# An antibody Fv against a Sutterellaceae helix-turn-helix regulator

Our target is a helix-turn-helix transcriptional regulator from Sutterellaceae, or possibly one domain of it: MKSEAKFLTRKEVAERLRVSKSTVERMEAAGDIIGIVGFGNKKLYLEADVEKLLDNMCEQIHNRKKAVARLNTI

Our starting binder is an antibody Fv: VH: QVQLVQSGAEVKKPGASVKVSCKAFGYTFTDDPIHWVRQAPGQGLEWVGWINPNSGGTNYAQKFQGRVTMTRDTSISTAYMELSRLRSDDTAVYYCAREDHETGLLEIWGQGTMVTVSS VL: DIQMTQSPSSVSASVGDRVTIACRASESIFAFLNWYQQRPGKAPQLLIYAADSLMSGVPSRFSGSGSGTDFTLTINSLQPEDFATYYCQQDLLDYWTFGGGTKLEIK

A model of the two together, with the target as the first chain:
């Protein structure tokens, strides 16, 4: 089976993440996701990268809990 | 023991400036950002901004852009917040708080500095 | 900017009561939600982080829940020391936003 690249607009990214478009812009500026200039100079985002961003958010929360637990024990 | 100790209360006139200090103890000052949060009497907490003590880089809430300056002196482990062109509605307690670089959390807070702006 | 709305703004309760405080974000903040307790004349104290995790030394009568936009803080069996103001706060991005606060008063 071949993987298919699917692209999302900034609006579609915001809808997927349940955030505002300005939050997507801030995430991009921070390097959390990378936009590609597509047809008509519109910013497009790989769906796989957006899914990875969601995974990274969950991992960040998990790592925060681990860090707090480590500081509390010794 | 980790703690933040702030400078004493200030009374200022409208149009003046104030500079509050926050001295860090018990940890490596340059590892952790310092945040400034204010609270007007009887009101809620309002984020002012942060400074990275290592680089000197800052991020200010838009409301304070152009009036606030955050600096630090790494030789004495001290962060500063300066607010200019004071107005009566800048009357508040100003807190500094340490962002732990591993957890991202504001666990350690200074005792607060009361700044009163009155004619 | 992400706005945090707390309700109620104040609540009157008795020792032994259960209290629930709500916090709503204007957009998803995932689980990047912290709760603070502030006693009169004192600095805020971090109580709960990551929406549901208690800081060390925080009594188990405190609990947090929620993700996305809707969050709650619950205090089971109120004690005299719990009468304070509670703030939620988001730290998803590189700026921080506090809720308006909920003042918990003795009835």
């Amino acid at each position: 089976m071949k993987s298919e690249a699917k692209f999302l607009t900034r609006k579609e990214v915001a809808e997927r993440l349940r955030v505002s478009k300005s939050t997507v812009e801030r995430m991009e500026a921070a390097g959390d996701i990378i936009g590609i200039v597509g047809f008509g100079n519109k910013k497009l985002y790989l769906e796989a990268d957006v899914e990875k961003l969601l995974d990274n958010m969950c991992e960040q929360i998990h790592n925060r809990k681990k860090a707090v637990a480590r500081l509390n024990t010794i | 023991q980790v703690q933040l100790v702030q400078s004493g209360a200030e009374v200022k006139k409208p149009g003046a400036s104030v500079k509050v200090s926050c001295k860090a103890f018990g940890y490596t000052f340059t590892d952790d950002p310092i945040h400034w949060v204010r609270q007007a009497p009887g009101q809620g907490l309002e984020w002012v901004g942060w400074i990275n003590p290592n680089s000197g880089g800052t991020n200010y809430a838009q409301k304070f852009q152009g009036r606030v300056t955050m600096t630090r002196d790494t030789s004495i482990s001290t962060a500063y917040m300066e607010l200019s062109r004071l107005r009566s509605d800048d009357t508040a307690v100003y807190y500094c708080a340490r962002e732990d670089h591993e957890t991202g959390l504001l666990e350690i807070w200074g005792q607060g500095t009361m700044v009163t702006v009155s004619s | 900017d992400i706005q945090m709305t707390q309700s109620p703004s104040s609540v009157s309760a008795s020792v032994g009561d259960r209290v629930t405080i709500a916090c709503r974000a204007s957009e998803s903040i995932f689980a990047f939600l912290n709760w603070y307790q502030q006693r009169p004349g004192k600095a805020p104290q971090l109580l709960i982080y990551a929406a549901d995790s208690l800081m060390s030394g925080v009594p188990s009568r405190f609990s947090g829940s929620g993700s996305g936009t809707d969050f709650t803080l619950t205090i089971n069996s109120l004690q005299p020391e719990d009468f304070a103001t509670y703030y939620c706060q988001q730290d998803l991005l590189d700026y921080w936003t506090f809720g308006g606060g909920t003042k918990l008063e003795i009835k």

The site has two main parts. Target loop residues R18 to S20 and the helical T23, R26 and M27 meet light-chain CDR-L1 and CDR-L3. A helical stretch from L54 to N72, mixing hydrophobic and basic side chains, meets the light chain and heavy-chain CDR-H3.

Binder residues carry HC or LC for heavy or light chain, and unlabelled residues are the target's. Numbering is sequential along each chain. Every structure and outcome here comes from a prediction model, and nothing is measured in a lab. Each trial mutates the best design so far, the reference, and is compared with it.

## The loop around target S20

Trial 1 combines LC E27S in CDR-L1 with LC N34S, and predicted affinity falls. LC E27 lies against V19 and S20, hydrogen bonding to the S20 backbone and the side chains of S20 and T23. Serine keeps only the V19 contact, probably because it is too short to reach those partners. LC N34S also removes a marginal contact with R64, so the cost may be shared. We keep the reference.

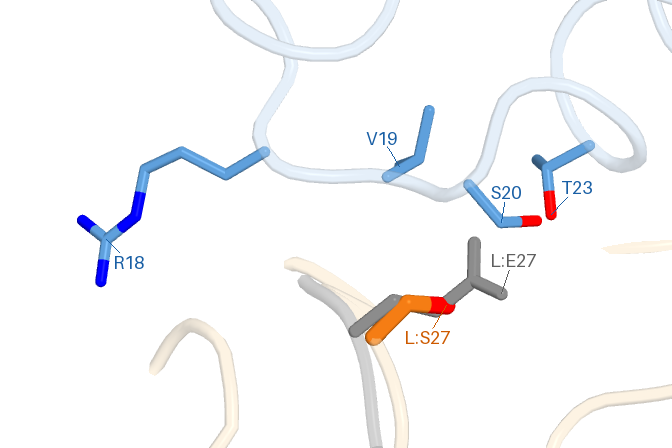
LC E27S beside target R18, V19, S20 and T23, with the old side chain gray, the new one orange and target residues blue. In every panel, a dashed line is a polar contact in that particular model; the description keeps to bonds found in a majority of the models.

## The helical stretch from target M57 to L71

Trial 2 pairs LC F32M in CDR-L1 with LC L93Q in CDR-L3, and the predicted effect is strongly negative. In the reference, LC F32 covers M57, Q60 and I61, while LC L93 rests against T23 and M27. The variant cannot be placed reliably, so we can only infer that a flexible methionine and a polar glutamine together suit these surfaces poorly. Neither is kept.

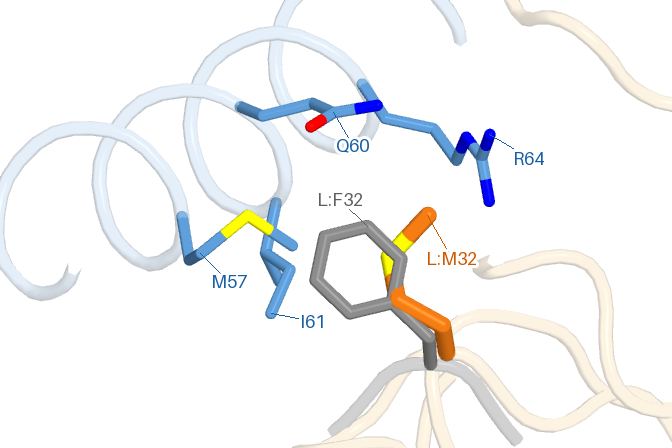
LC F32M with target M57, Q60, I61 and R64.

With LC F32L and LC Y49H in trial 3, predicted affinity decreases sharply. LC Y49 is a framework residue that lies along R64, K65 and V68. Both mutations shrink a large aromatic side chain, which plausibly leaves the helix less well covered, but the modelled complex is too uncertain to show new contacts. The reference stands.

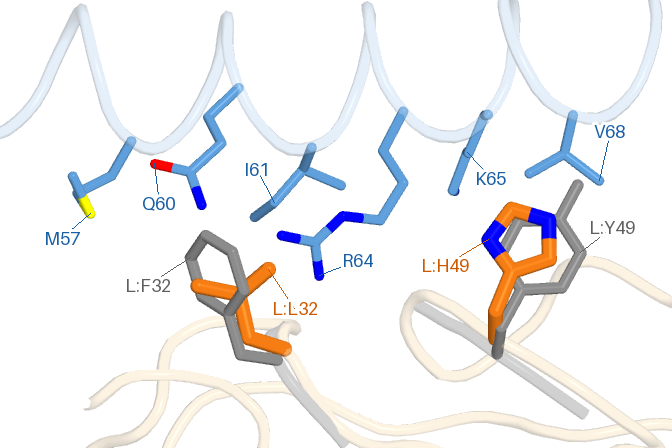
LC F32L and LC Y49H with target M57, Q60, I61, R64, K65 and V68.

Trial 4 makes HC D100H in CDR-H3, and predicted affinity rises sharply. Aspartate only grazes L71, whereas histidine settles against it. A largely neutral ring is probably a better neighbor for leucine than a carboxylate, which is costly to strip of water. This mutation comes alone, so it earns the credit, and the variant becomes our reference.

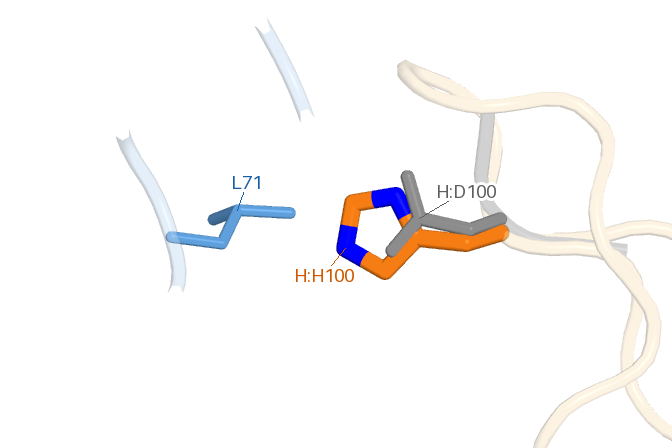
HC D100H beside target L71.

Trial 5 takes HC H100L with HC T30A in CDR-H1, a pair predicted to be damaging. HC position 30 makes no lasting target contact with either side chain. The leucine reaches A67 and V68 as well as L71, but HC T103 loses A67 and V68, and HC E102 loses its salt bridge to R70. Despite gains elsewhere, such as HC E107 meeting L71, leucine seems to compete with its own neighbors. We stay with histidine.

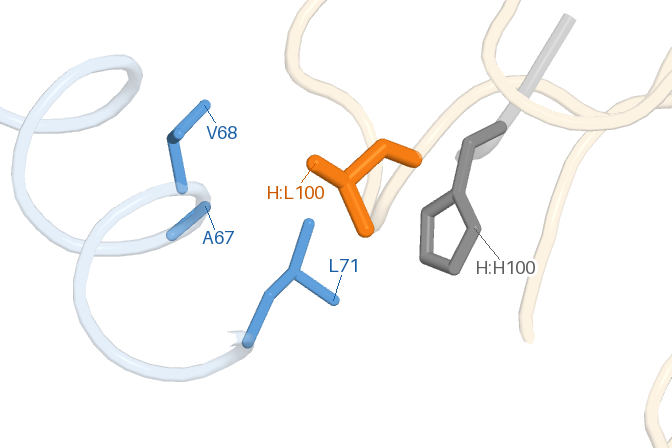
HC H100L with target A67, V68 and L71.

In trial 6 we have HC G57D in CDR-H2 and HC G104K in CDR-H3, and predicted affinity increases. HC position 57 stays out of steady contact. The lysine lies against R64, which glycine hardly reached; as both are positive, the contact presumably uses their hydrocarbon stems. R64 also gains LC F32 as a partner, while losing HC L105, LC Y49 and a hydrogen bond from the HC T103 backbone. This rearrangement may explain the gain, though neither mutation is tested alone. Both go forward.

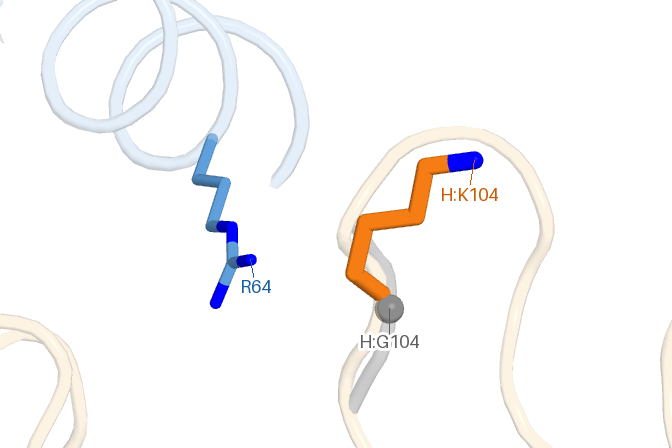
HC G104K beside target R64.

## Around target arginines R18, R26 and R64

Trial 7 brings LC E27D and, in CDR-L3, LC D94Y, and predicted affinity falls steeply. LC D27 preserves the glutamate's contacts, including its hydrogen bonds. The tyrosine trades a salt bridge with R26 for contact with A30, and LC L93 slips off T23. The lost charge pair is the likelier cause, and we discard both mutations.

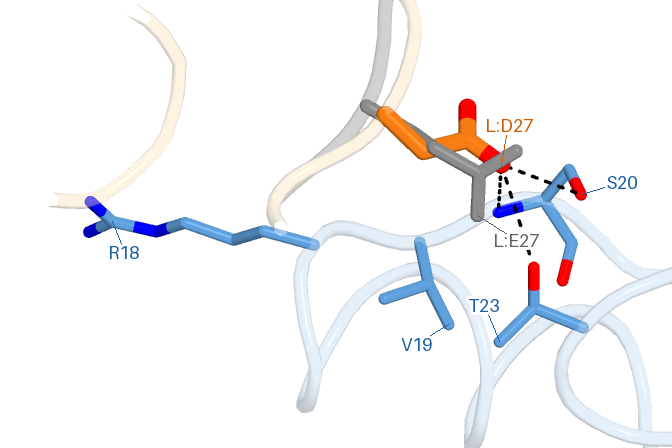
LC E27D with target R18, V19, S20 and T23.

For trial 8, LC S28D in CDR-L1 with LC S56E in CDR-L2, the predicted effect is negative. LC D28 keeps the backbone hydrogen bond and side-chain contact with R18 and even adds a salt bridge. LC position 56 still only brushes N72. LC F30 loses contact with V19, but otherwise the contacts offer little explanation. An extra salt bridge does not guarantee a better prediction, and the reference stays.

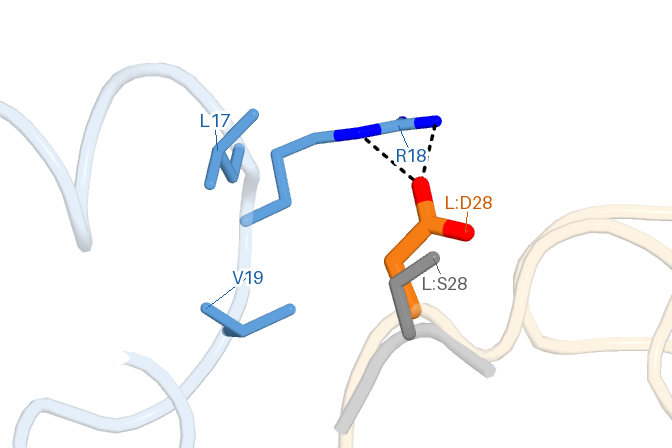
LC S28D with target L17, R18 and V19.

Trial 9 combines HC K104S and LC Y49T, and predicted affinity decreases. Serine scarcely reaches R64. Threonine touches and hydrogen bonds to that arginine, but gives up the tyrosine's contacts with K65 and V68. Although HC T103 and HC L105 regain R64, HC H100 leaves L71 and HC T103 leaves V68. The smaller side chains apparently sacrifice hydrophobic coverage, and we keep neither.

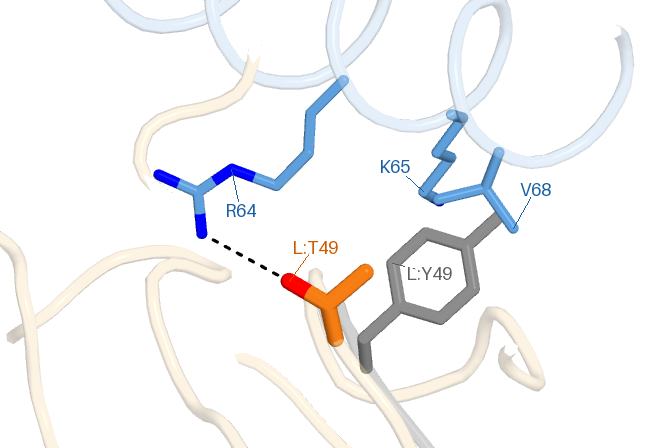
LC Y49T with target R64, K65 and V68.

Trial 10 puts LC L93S and LC Y95Q into CDR-L3, which is predicted to be severely damaging. LC L93 normally meets T23, R26 and M27, and LC Y95 leans on R26. Neither replacement holds a steady contact. The LC D1 salt bridge to R26 also goes, and CDR-L1 loses contacts at V19 and S20. Removing both bulky side chains probably leaves this patch unsupported. The reference is unchanged.

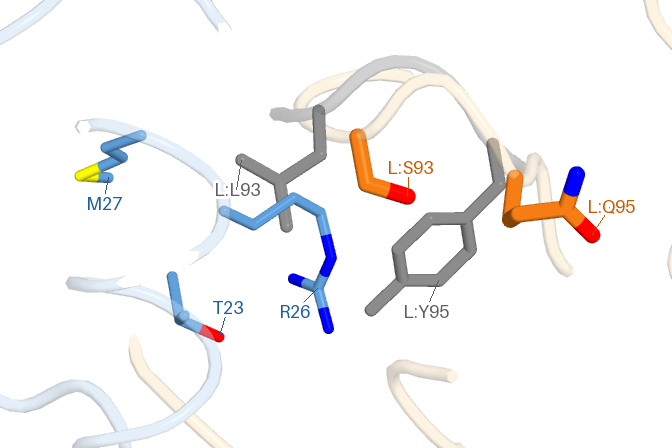
LC L93S and LC Y95Q with target T23, R26 and M27.

## The flanks at target S20 and R70

With LC E27I and LC L92T in trial 11, predicted affinity falls a long way. Isoleucine cannot make the glutamate's hydrogen bonds to S20 and T23, while LC L92 in CDR-L3 only skims M27 and M57. That casts suspicion on LC E27I, though there is no trustworthy model of this complex to check. Both are dropped.

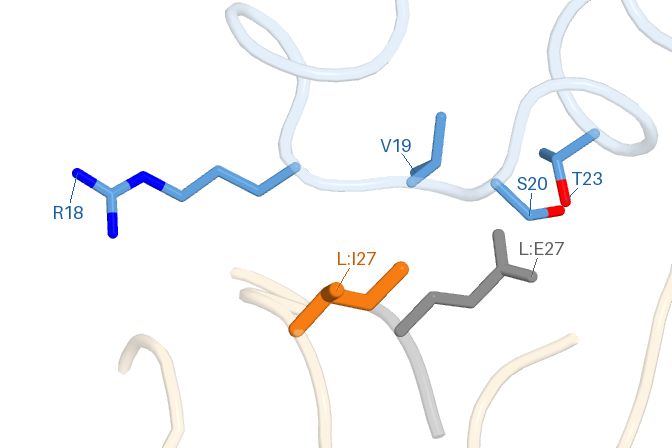
LC E27I with target R18, V19, S20 and T23.

Trial 12, HC E102D with LC S56Y, is predicted to be tolerated, with essentially no change. The shorter acid still forms the salt bridge to R70, and tyrosine makes fuller contact with N72 without evident benefit. We retain the reference.

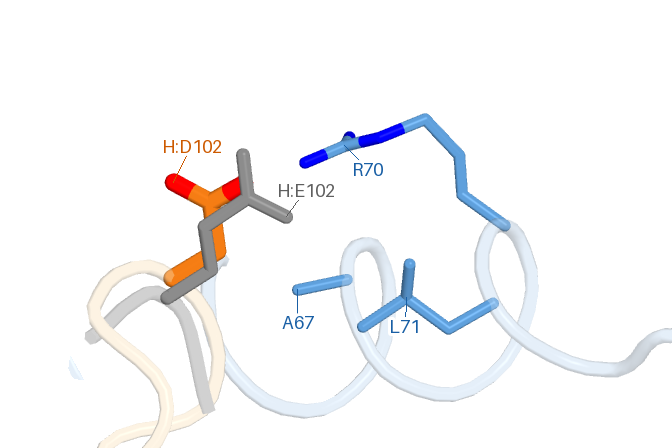
HC E102D with target A67, R70 and L71.

Trial 13 introduces HC T103D and LC L92D, and the predicted effect is strongly negative. HC D103 keeps V68 but loses A67, and LC D92 retains only a faint touch on M57. LC D1 also loses R26, and LC F30 loses V19. Both new charges sit beside nonpolar target residues, so either could pay a penalty for shedding water. Neither goes forward.

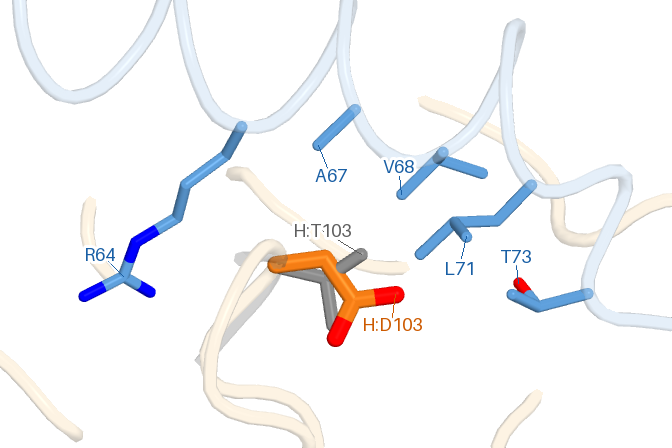
HC T103D with target R64, A67, V68, L71 and T73.

## The surface around target R26 and M27

Trial 14 pairs LC Y95Q with LC W96S in CDR-L3, and predicted affinity rises. Glutamine keeps little of the tyrosine's contact with R26, and LC position 96 has no stable target contact before or after. Nearby, the LC L92 backbone gains a hydrogen bond to R26 and LC F30 reaches M27, while LC D1 loses R26 and LC L93 loses T23. Perhaps the smaller side chains let the loop settle differently. Since LC Y95Q also appears in trial 10, LC L93S now looks the likelier culprit there. Both new mutations enter the reference.

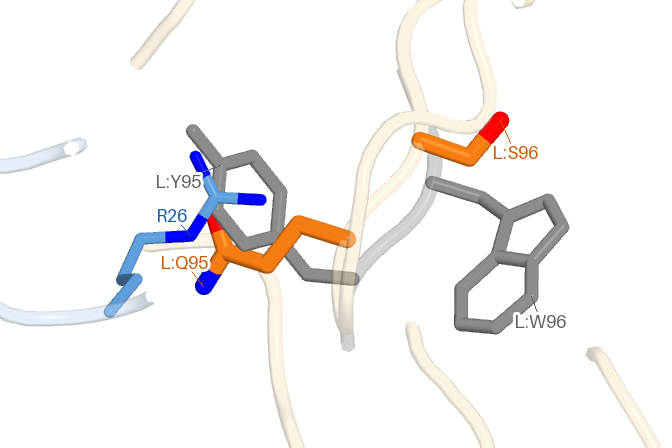
LC Y95Q and LC W96S beside target R26.

Trial 15 makes LC F30M in CDR-L1, and predicted affinity decreases. Phenylalanine spans V19, M27 and M57, linking the two parts of the site, whereas methionine reaches only M57. The ring's breadth seems to matter beyond hydrophobicity alone, so phenylalanine stays.

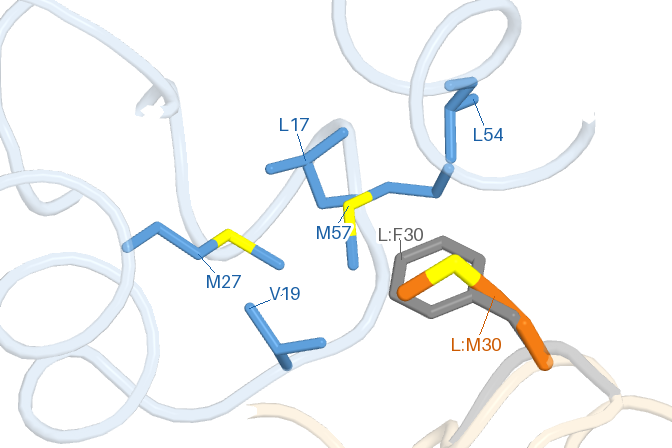
LC F30M with target L17, V19, M27, L54 and M57.

## The whole interface

The best design is the trial 14 variant, carrying HC G57D, HC D100H, HC G104K, LC Y95Q and LC W96S. Its interface is confidently modelled, and its predicted affinity is far above the start's.

Its sequence is: VH: QVQLVQSGAEVKKPGASVKVSCKAFGYTFTDDPIHWVRQAPGQGLEWVGWINPNSGDTNYAQKFQGRVTMTRDTSISTAYMELSRLRSDDTAVYYCAREHHETKLLEIWGQGTMVTVSS VL: DIQMTQSPSSVSASVGDRVTIACRASESIFAFLNWYQQRPGKAPQLLIYAADSLMSGVPSRFSGSGSGTDFTLTINSLQPEDFATYYCQQDLLDQSTFGGGTKLEIK

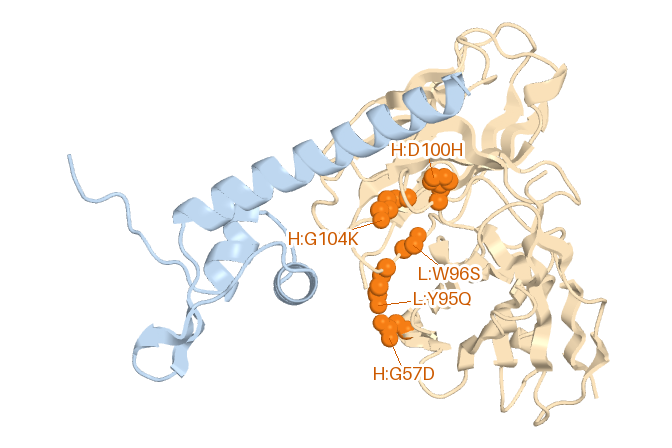
The final complex, with the target pale blue, the binder pale orange and side chains that differ from the start as orange spheres.

So what does this target want? Single mutations give the clearest evidence: the predictions favor histidine at HC 100 against L71 and phenylalanine at LC 30 across V19, M27 and M57.

Paired mutations suggest large aromatics at LC 32 and LC 49 along the helix, leucine at LC 93 against M27, lysine at HC 104 beside R64, and smaller polar residues at LC 95 and LC 96 together. The favored designs place acids where they have partners: LC 27 at S20 and T23, LC 94 at R26, and HC 102 at R70. The salt bridges from LC D52 to K65 and LC D91 to R64 are present but untested.

The predictions argue against shrinking the aromatics along the helix, placing acids beside nonpolar patches, and adding a contact at the expense of those its neighbors already make.